The binder covered a patch of helices and loops on a phosphohistidine phosphatase from Beijerinckiaceae, a surface that mixes nonpolar side chains with polar and charged ones. All structures and binding outcomes described here were computed, not measured.

Target sequence: MLRLAILRHAEAVPLTDESDAERELTPTGRDMAERMGRYFHDSGLKPDLALVSPARRAKETFEGLERGAGDTFTVDYLPDLYSADLRTLEDVVAEAPPDAKFLLLVGHNPGLAELALVLAGRGNKSELARMRGHFPAPALAVIDFDVDTWRKARRGDGQLEHFVTRHVLAK

Starting minibinder, 73 residues: MIEELLREIRAIAERYRGDEDRQFEEVAAFLYRFDPDFLREVPPGDGPFLVFAYMREKYGSRFSQALRLYLNT

Structure prediction before any mutation:
């Protein structure tokens, strides 16, 4: 059993003419990142490895997640996750070490939303429908695979176990 | 045909710069008008991201690169 958590970074300041990679979280985004961390703690979600985009908004989301969870997780910052398209994301997942039984990705749309949707073939129907409609900042999809290596986690094979957005976190 | 596709994606991304969710919705709406016969196979009620995934399969790496260049959020 392998578990994939797909986390879109929390709300970030608008793009200006410069420095997309340096866009930081808004105050609301920071609050939501920490509430996501509390959700991880309260739900017993403990990644073995986090792969995080080096964009400031993704790093800040992950750091807020750790603060809210009251824990630290093994992390690699992967440049490939900045601007990753679907195929790059699929490769990153397929190449993940089998010892990372619970893998967390932190990155960007549209790639992350596409990945979650192509992998999750089963789950609660209303949550699948919500996820198809919108993958906001932040959004968390947790998907389980009944396989023993990440190379075997194929499109449609996943079971959606959690879909968490701002509505859930604002409570 | 592919050149028109790429031009329109860029134009939509520029028009709605700073409004990421609207960029995705407007590109998806354009794609649905651009290739309605192919996208008829996409399950009803789906949002923009499955449309993007299906279009990547049909139009290949040039389409994927345009999304990466213009819609990375």
């Amino acid at each position: 059993m392998l578990r994939l958590a797909i986390l879109r970074h929390a709300e970030a300041v608008p793009l200006t003419d410069e420095s997309d990679a340096e866009r930081e979280l808004t105050p609301t985004g920071r609050d939501m990142a920490e509430r996501m961390g509390r959700y991880f703690h309260d739900s017993g979600l403990k990644p073995d490895l986090a792969l995080v985009s080096p964009a400031r908004r993704a790093k800040e989301t992950f750091e807020g997640l750790e603060r809210g969870a009251g824990d630290t997780f093994t992390v690699d910052y992967l440049p490939d996750l900045y601007s990753a398209d679907l195929r790059t994301l699929e490769d990153v997942v397929a190449e993940a070490p089998p010892d990372a039984k619970f893998l967390l990705l932190v990155g960007h749309n549209p790639g992350l939303a596409e990945l979650a949707l192509v992998l999750a073939g089963r789950g609660n129907k209303s949550e699948l429908a919500r996820m198809r409609g919108h993958f906001p900042a932040p959004a968390l999809a947790v998907i389980d695979f009944d396989v023993d290596t990440w190379r075997k986690a194929r499109r449609g094979d996943g079971q959606l176990e959690h879909f968490v957005t701002r509505h859930v976190l604002a409570k | 045909m592919i050149e028109e596709l790429l031009r329109e994606i860029r134009a939509i991304a520029e028009r709605y710069r700073g409004d990421e969710d609207r960029q995705f919705e407007e590109v998806a709406a354009f794609l649905y008008r651009f290739d309605p016969d192919f996208l008829r196979e996409v399950p009803p009620g789906d949002g923009p991201f499955l449309v993007f995934a299906y279009m990547r399969e049909k139009y290949g790496s040039r389409f994927s690169q345009a999304l990466r260049l213009y819609l990375n959020t």

Each variant was made from the best design so far, called the parent, and compared with it. Replaced residues always belong to the binder.

## Variant 1: M55L and T73A

The binder received M55L in helix 4 and T73A at its C-terminus, and predicted binding declined. Neither design could be placed reliably on the target, so no contacts explained the loss. The start remained the parent.

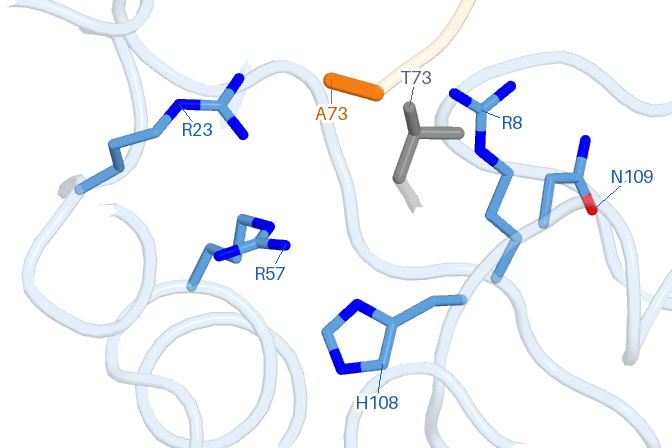
T73A is shown with target R8, R23, R57, H108 and N109, with the old side chain gray, the new one orange and target residues blue. Only one of the repeated predictions is pictured each time, with dashes for its possible hydrogen bonds; the text goes by what most predictions agree on, which may be fewer bonds.

## Variant 2: F49Y

The binder bearing F49Y in helix 4 was predicted to perform like the parent. Unlike the parent, it had a well-defined pose, in which Y49 hydrogen-bonded to target N109 and lay against P110, A113, L117 and F135. Tyrosine keeps the aromatic ring and adds a hydroxyl, which apparently brought no net benefit. F49 was retained.

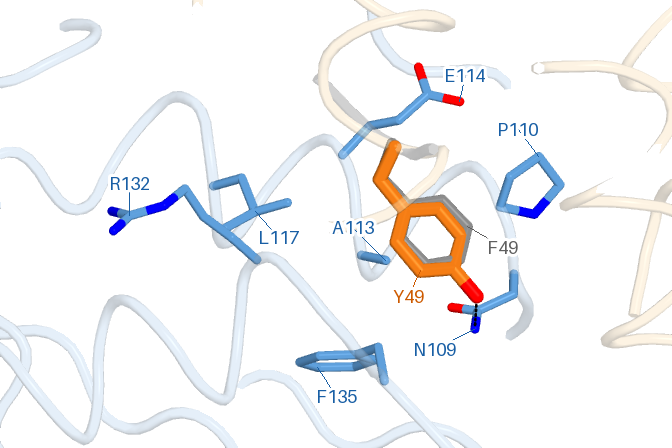
F49Y is shown with target N109, P110, A113, L117 and F135.

## Variant 3: E20K, A53T and L71D

With E20K in helix 2, A53T in helix 4 and L71D in helix 5, the computed binding outlook was negative. The set reversed a charge, put a branched side chain into a helix and made a nonpolar position acidic. Without a dependable pose, contacts could not show which mattered, and none was kept.

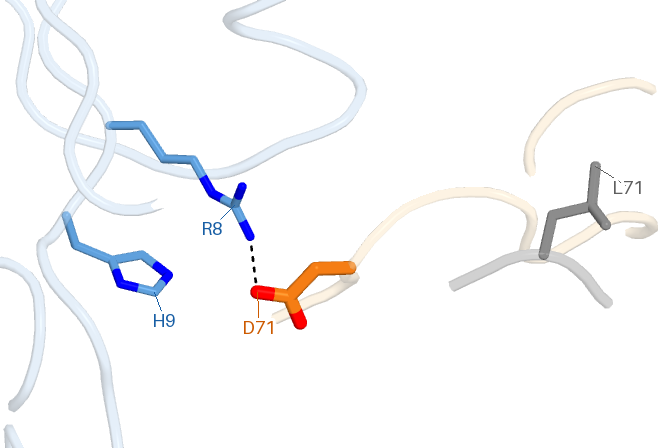
L71D is shown with target R8 and H9, the parent overlaid on the variant's pose.

## Variant 4: S64H and R68Q

Together, S64H and R68Q in helix 5 had a roughly neutral influence on predicted binding. The binder's placement stayed uncertain, and the tie could have reflected either two unimportant replacements or opposing effects. The parent was unchanged.

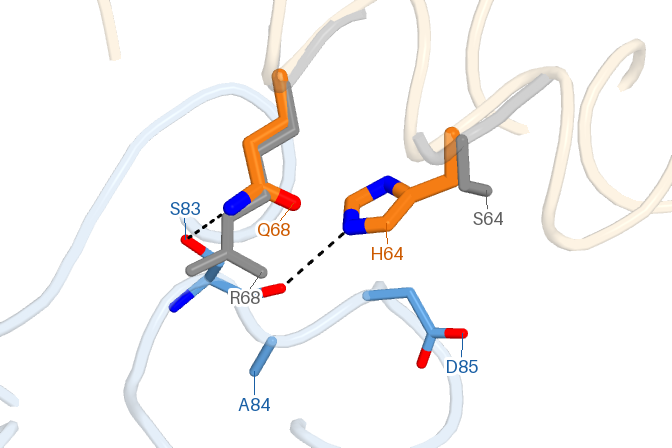
R68Q and S64H are shown with target S83, A84 and D85, the parent overlaid on the variant's pose.

## Variant 5: F24R, F49L and L50D

F24R was made in helix 2, along with F49L and L50D in helix 4, and modelled binding fell. Charges at two formerly hydrophobic positions may have disturbed the fold or the interface, but there was no trustworthy pose to check this against. The set was dropped.

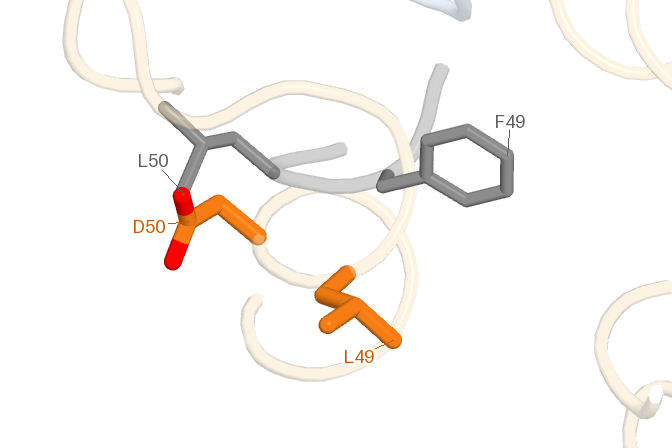
F49L and L50D are shown with the parent overlaid on the variant's pose and no target residue near enough to draw.

## Variant 6: R17V, F49L and R68L

The binder carrying R17V in a loop, F49L in helix 4 and R68L in helix 5 was predicted to underperform the parent. Its contacts were unresolved, and it was set aside. Both variants containing F49L had lost ground, hinting that the ring mattered, although that replacement was never tested alone.

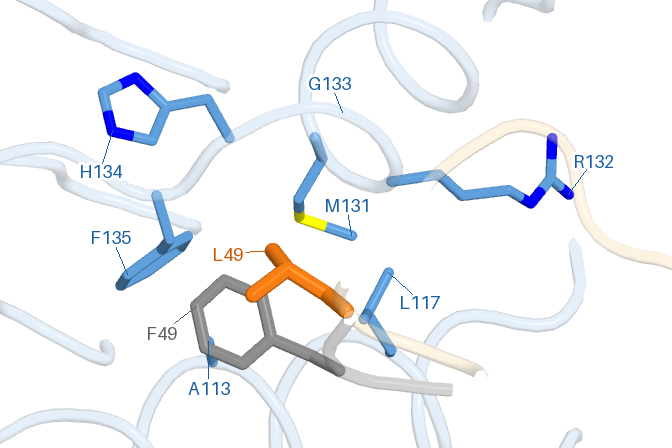
F49L is shown with target A113, L117, R132, H134 and F135.

## Variant 7: R68Q

For R68Q alone in helix 5, the computed binding outlook was positive. The binder now took a defined pose, with Q68 hydrogen-bonding to the backbone of target S83 and A84 and resting against both residues and D85. A neutral amide can both donate and accept hydrogen bonds, which may have suited this loop better than the longer, charged arginine. The result also suggested that S64H had offset the benefit in variant 4. This design became the parent.

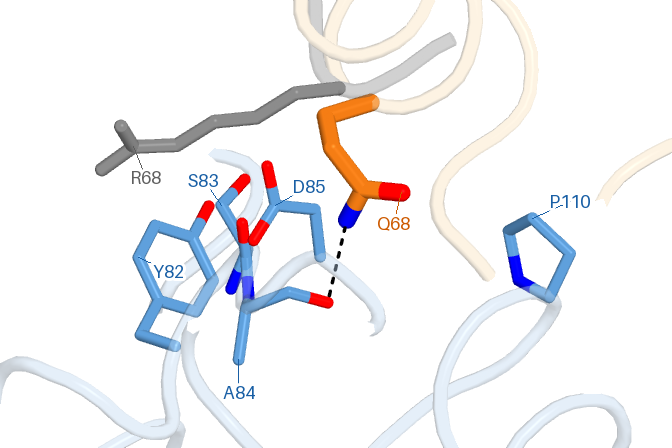
R68Q is shown with target Y82, S83, A84, D85 and P110.

## Variant 8: R56H and L71E

R56H in helix 4 with L71E in helix 5 strongly disfavored predicted binding. In the parent, R56 formed a salt bridge with target E114 and lay against D85 and L86, while L71 grazed target N109 and P110. The variant had no reliable pose. Histidine, shorter and mostly uncharged, probably could not maintain the bridge, though the new charge at binder position 71 may also have contributed. Neither was kept.

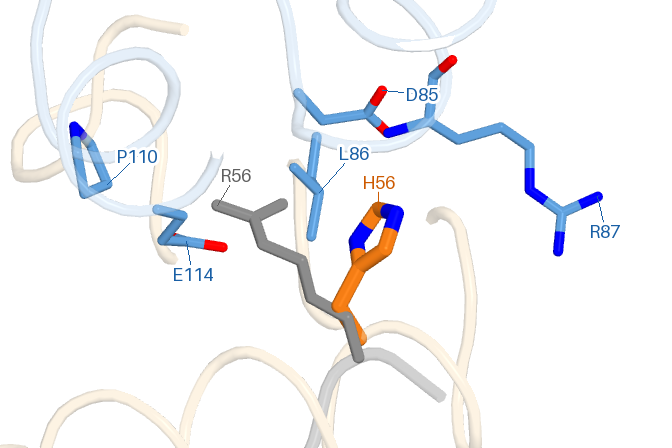
R56H is shown on the parent's pose with target D85, L86 and E114.

## Variant 9: G47S and N72T

Two loop replacements, G47S and N72T, were made, and predicted binding improved. Where G47 had only brushed target R132, S47 packed against it and hydrogen-bonded to its backbone. T72 lost the hydrogen bond that N72 had made to target S83, but touched both S83 and H108. Elsewhere, binder S64 gained a hydrogen bond to target D85, and binder L71 settled against target P110. Both replacements were carried forward, their contributions unseparated.

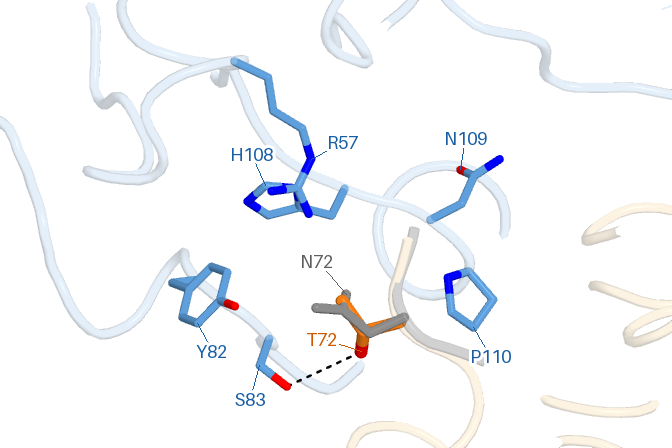
N72T is shown with target R57, S83, H108 and N109.

## Variant 10: P48A, S64E and Q68R

The binder bearing P48A in helix 4, with S64E and Q68R in helix 5, was predicted to fall far short of the parent. It could no longer be placed with confidence and was discarded. P48 had made only glancing contact with target R132. S64 had hydrogen-bonded to target D85, which a glutamate might repel, and Q68 had bonded to the backbone of target A84. Restoring arginine there plausibly undid the gain of variant 7.

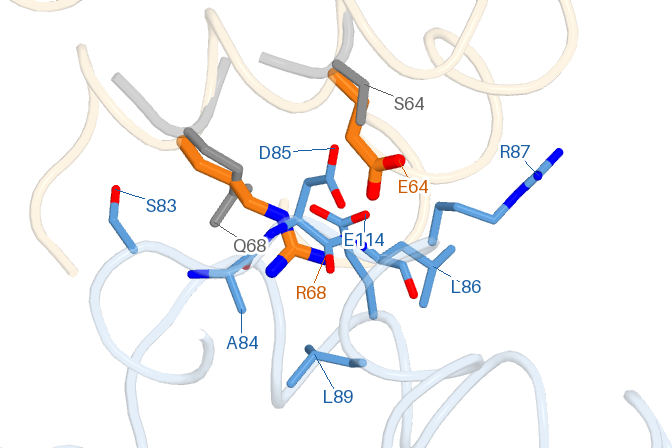
Q68R and S64E are shown on the parent's pose with target S83, A84, D85 and E114.

## Variant 11: F24V

With F24V in helix 2, the modelled binding outlook was favorable. F24 had leaned on target N109 and P110, whereas V24 made no persistent target contact, so the contacts did not explain the gain. The smaller side chain may have let neighboring residues fit more comfortably. V24 passed into the parent.

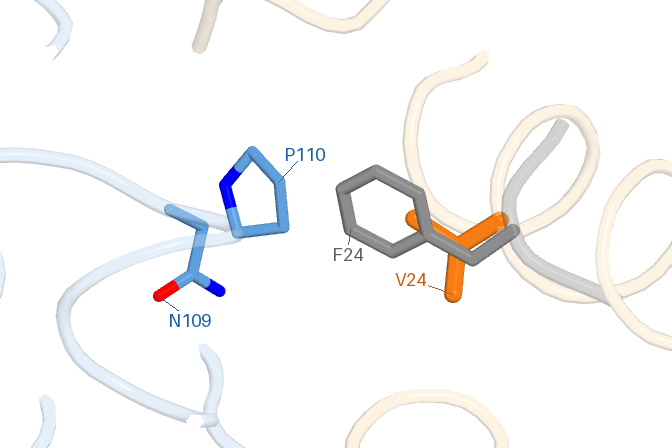
F24V is shown with target N109 and P110.

## Variant 12: D21S, Q68M and L71V

D21S in helix 2, combined with Q68M and L71V in helix 5, weighed heavily against predicted binding. In the parent, D21 hydrogen-bonded to target H134, Q68 bonded to the backbone of target S83 and A84, and L71 met target P110. The variant's pose was uncertain. Methionine lacks glutamine's amide, a plausible cause, but shortening the other two side chains could also have mattered. The parent stood.

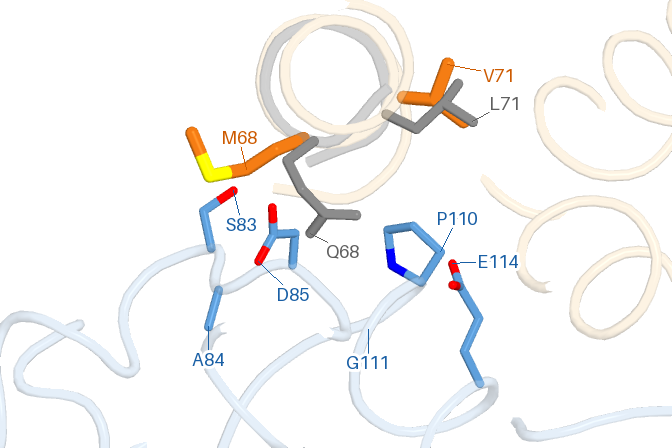
Q68M and L71V are shown on the parent's pose with target S83, A84, D85 and P110.

## Variant 13: D21E and T72G

D21E was introduced in helix 2 and T72G in the terminal loop, and computed binding improved. The longer E21 preserved the hydrogen bond to target H134. G72 gave up the packing and hydrogen bond that T72 made with target S83 in this parent, and only skimmed N109 and P110. These contacts did not account for the improvement, though glycine's flexibility may have helped the tail settle. Both were adopted.

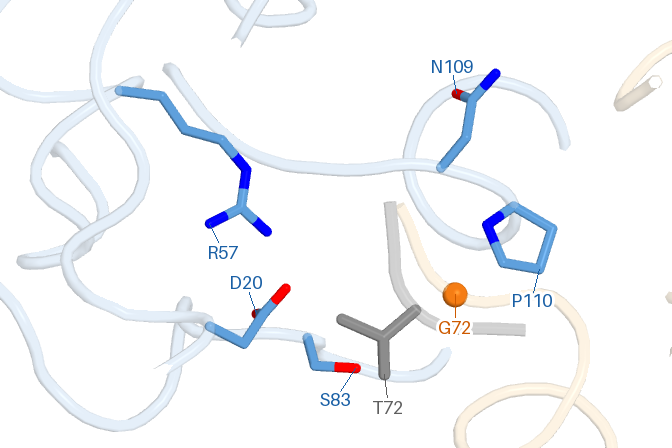
T72G is shown with target R57, S83, N109 and P110.

## Variant 14: P44V, D46Q and T73S

The binder with the loop replacements P44V, D46Q and T73S was predicted to outperform the parent. Position 44 had no lasting target contact before or after, and Q46 lost the salt bridge from D46 to target R132. Like threonine, S73 hydrogen-bonded to target R8 and used its backbone to bond with H9, R57 and the backbone of N109. No new contact at these positions explained the gain. All three were carried forward.

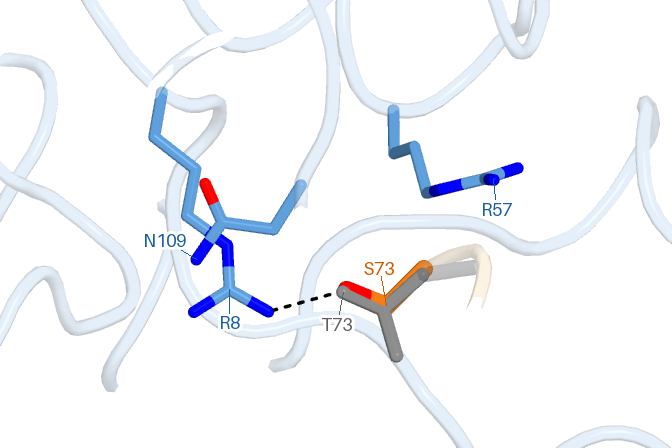
T73S is shown with target R8, R57 and N109.

## Variant 15: L50K and Q68H

For L50K in helix 4 with Q68H in helix 5, the computed binding outlook was sharply negative. No dependable pose remained. L50 had packed against target L117, a nonpolar partner poorly suited to lysine, and histidine's rigid ring may not have reproduced the bonds from Q68 to the backbone of target S83 and A84. Either could have caused the loss, and neither was kept.

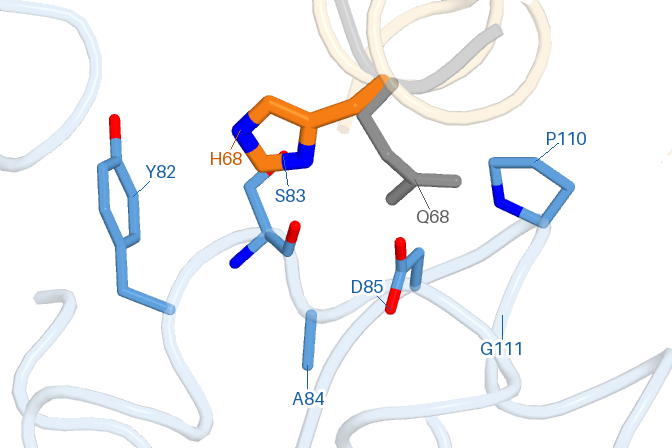
Q68H is shown on the parent's pose with target Y82, S83, A84 and D85.

## Variant 16: S47E, L50W and L67R

S47E in a loop, L50W in helix 4 and L67R in helix 5 together greatly disfavored modelled binding. In the parent, S47 bonded to the backbone of target R132, L50 met target L117, and L67 lightly touched target E114. Glutamate lacks serine's hydroxyl donor, tryptophan may have been too bulky, and arginine may have upset the binder's own packing. The variant's uncertain placement left these possibilities open, and the parent was retained.

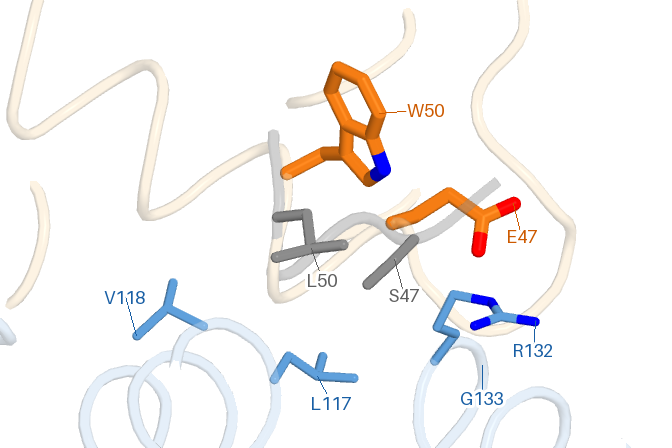
S47E and L50W are shown on the parent's pose with target L117, V118, R132 and G133.

## The final design and the target's preferences

Variant 14 was the best overall, with far better predicted binding than the start and a confidently modelled interface. It differed from the start by D21E, F24V, P44V, D46Q, G47S, R68Q, N72G and T73S.

Final sequence: MIEELLREIRAIAERYRGDEERQVEEVAAFLYRFDPDFLREVPVGQSPFLVFAYMREKYGSRFSQALQLYLGS

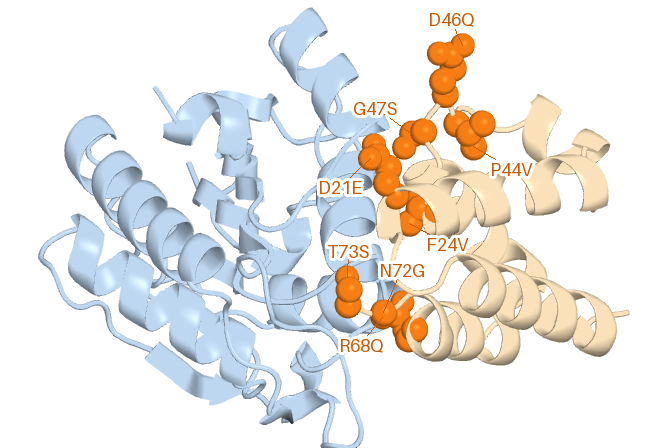
The final complex is shown with the target pale blue, the binder pale orange and the side chains that differ from the start as orange spheres.

The predictions favored a nonpolar face on binder helix 4, where aromatic F49 and F52, aliphatic L50 and small A53 covered target P110, A113, E114 and L117. Salt bridges joined binder E20 to target R8, binder R56 to target E114 and binder E57 to target R155, although none was tested in isolation.

They also favored neutral polar residues able to reach the target's backbone. Binder Q68, against target S83 and A84, had the clearest support, and binder S47 played a similar role at target R132. At the binder's tail, S73 bonded with target R8, H9, R57 and N109. Valine was preferred to phenylalanine at binder position 24, while tyrosine at 49 offered no advantage.

The predictions argued against arginine at binder position 68. More tentatively, because these came in combinations, they disfavored methionine or histidine at 68, charge or great bulk at 50, leucine at 49, histidine at 56, and acidic side chains at 47, 64 or 71.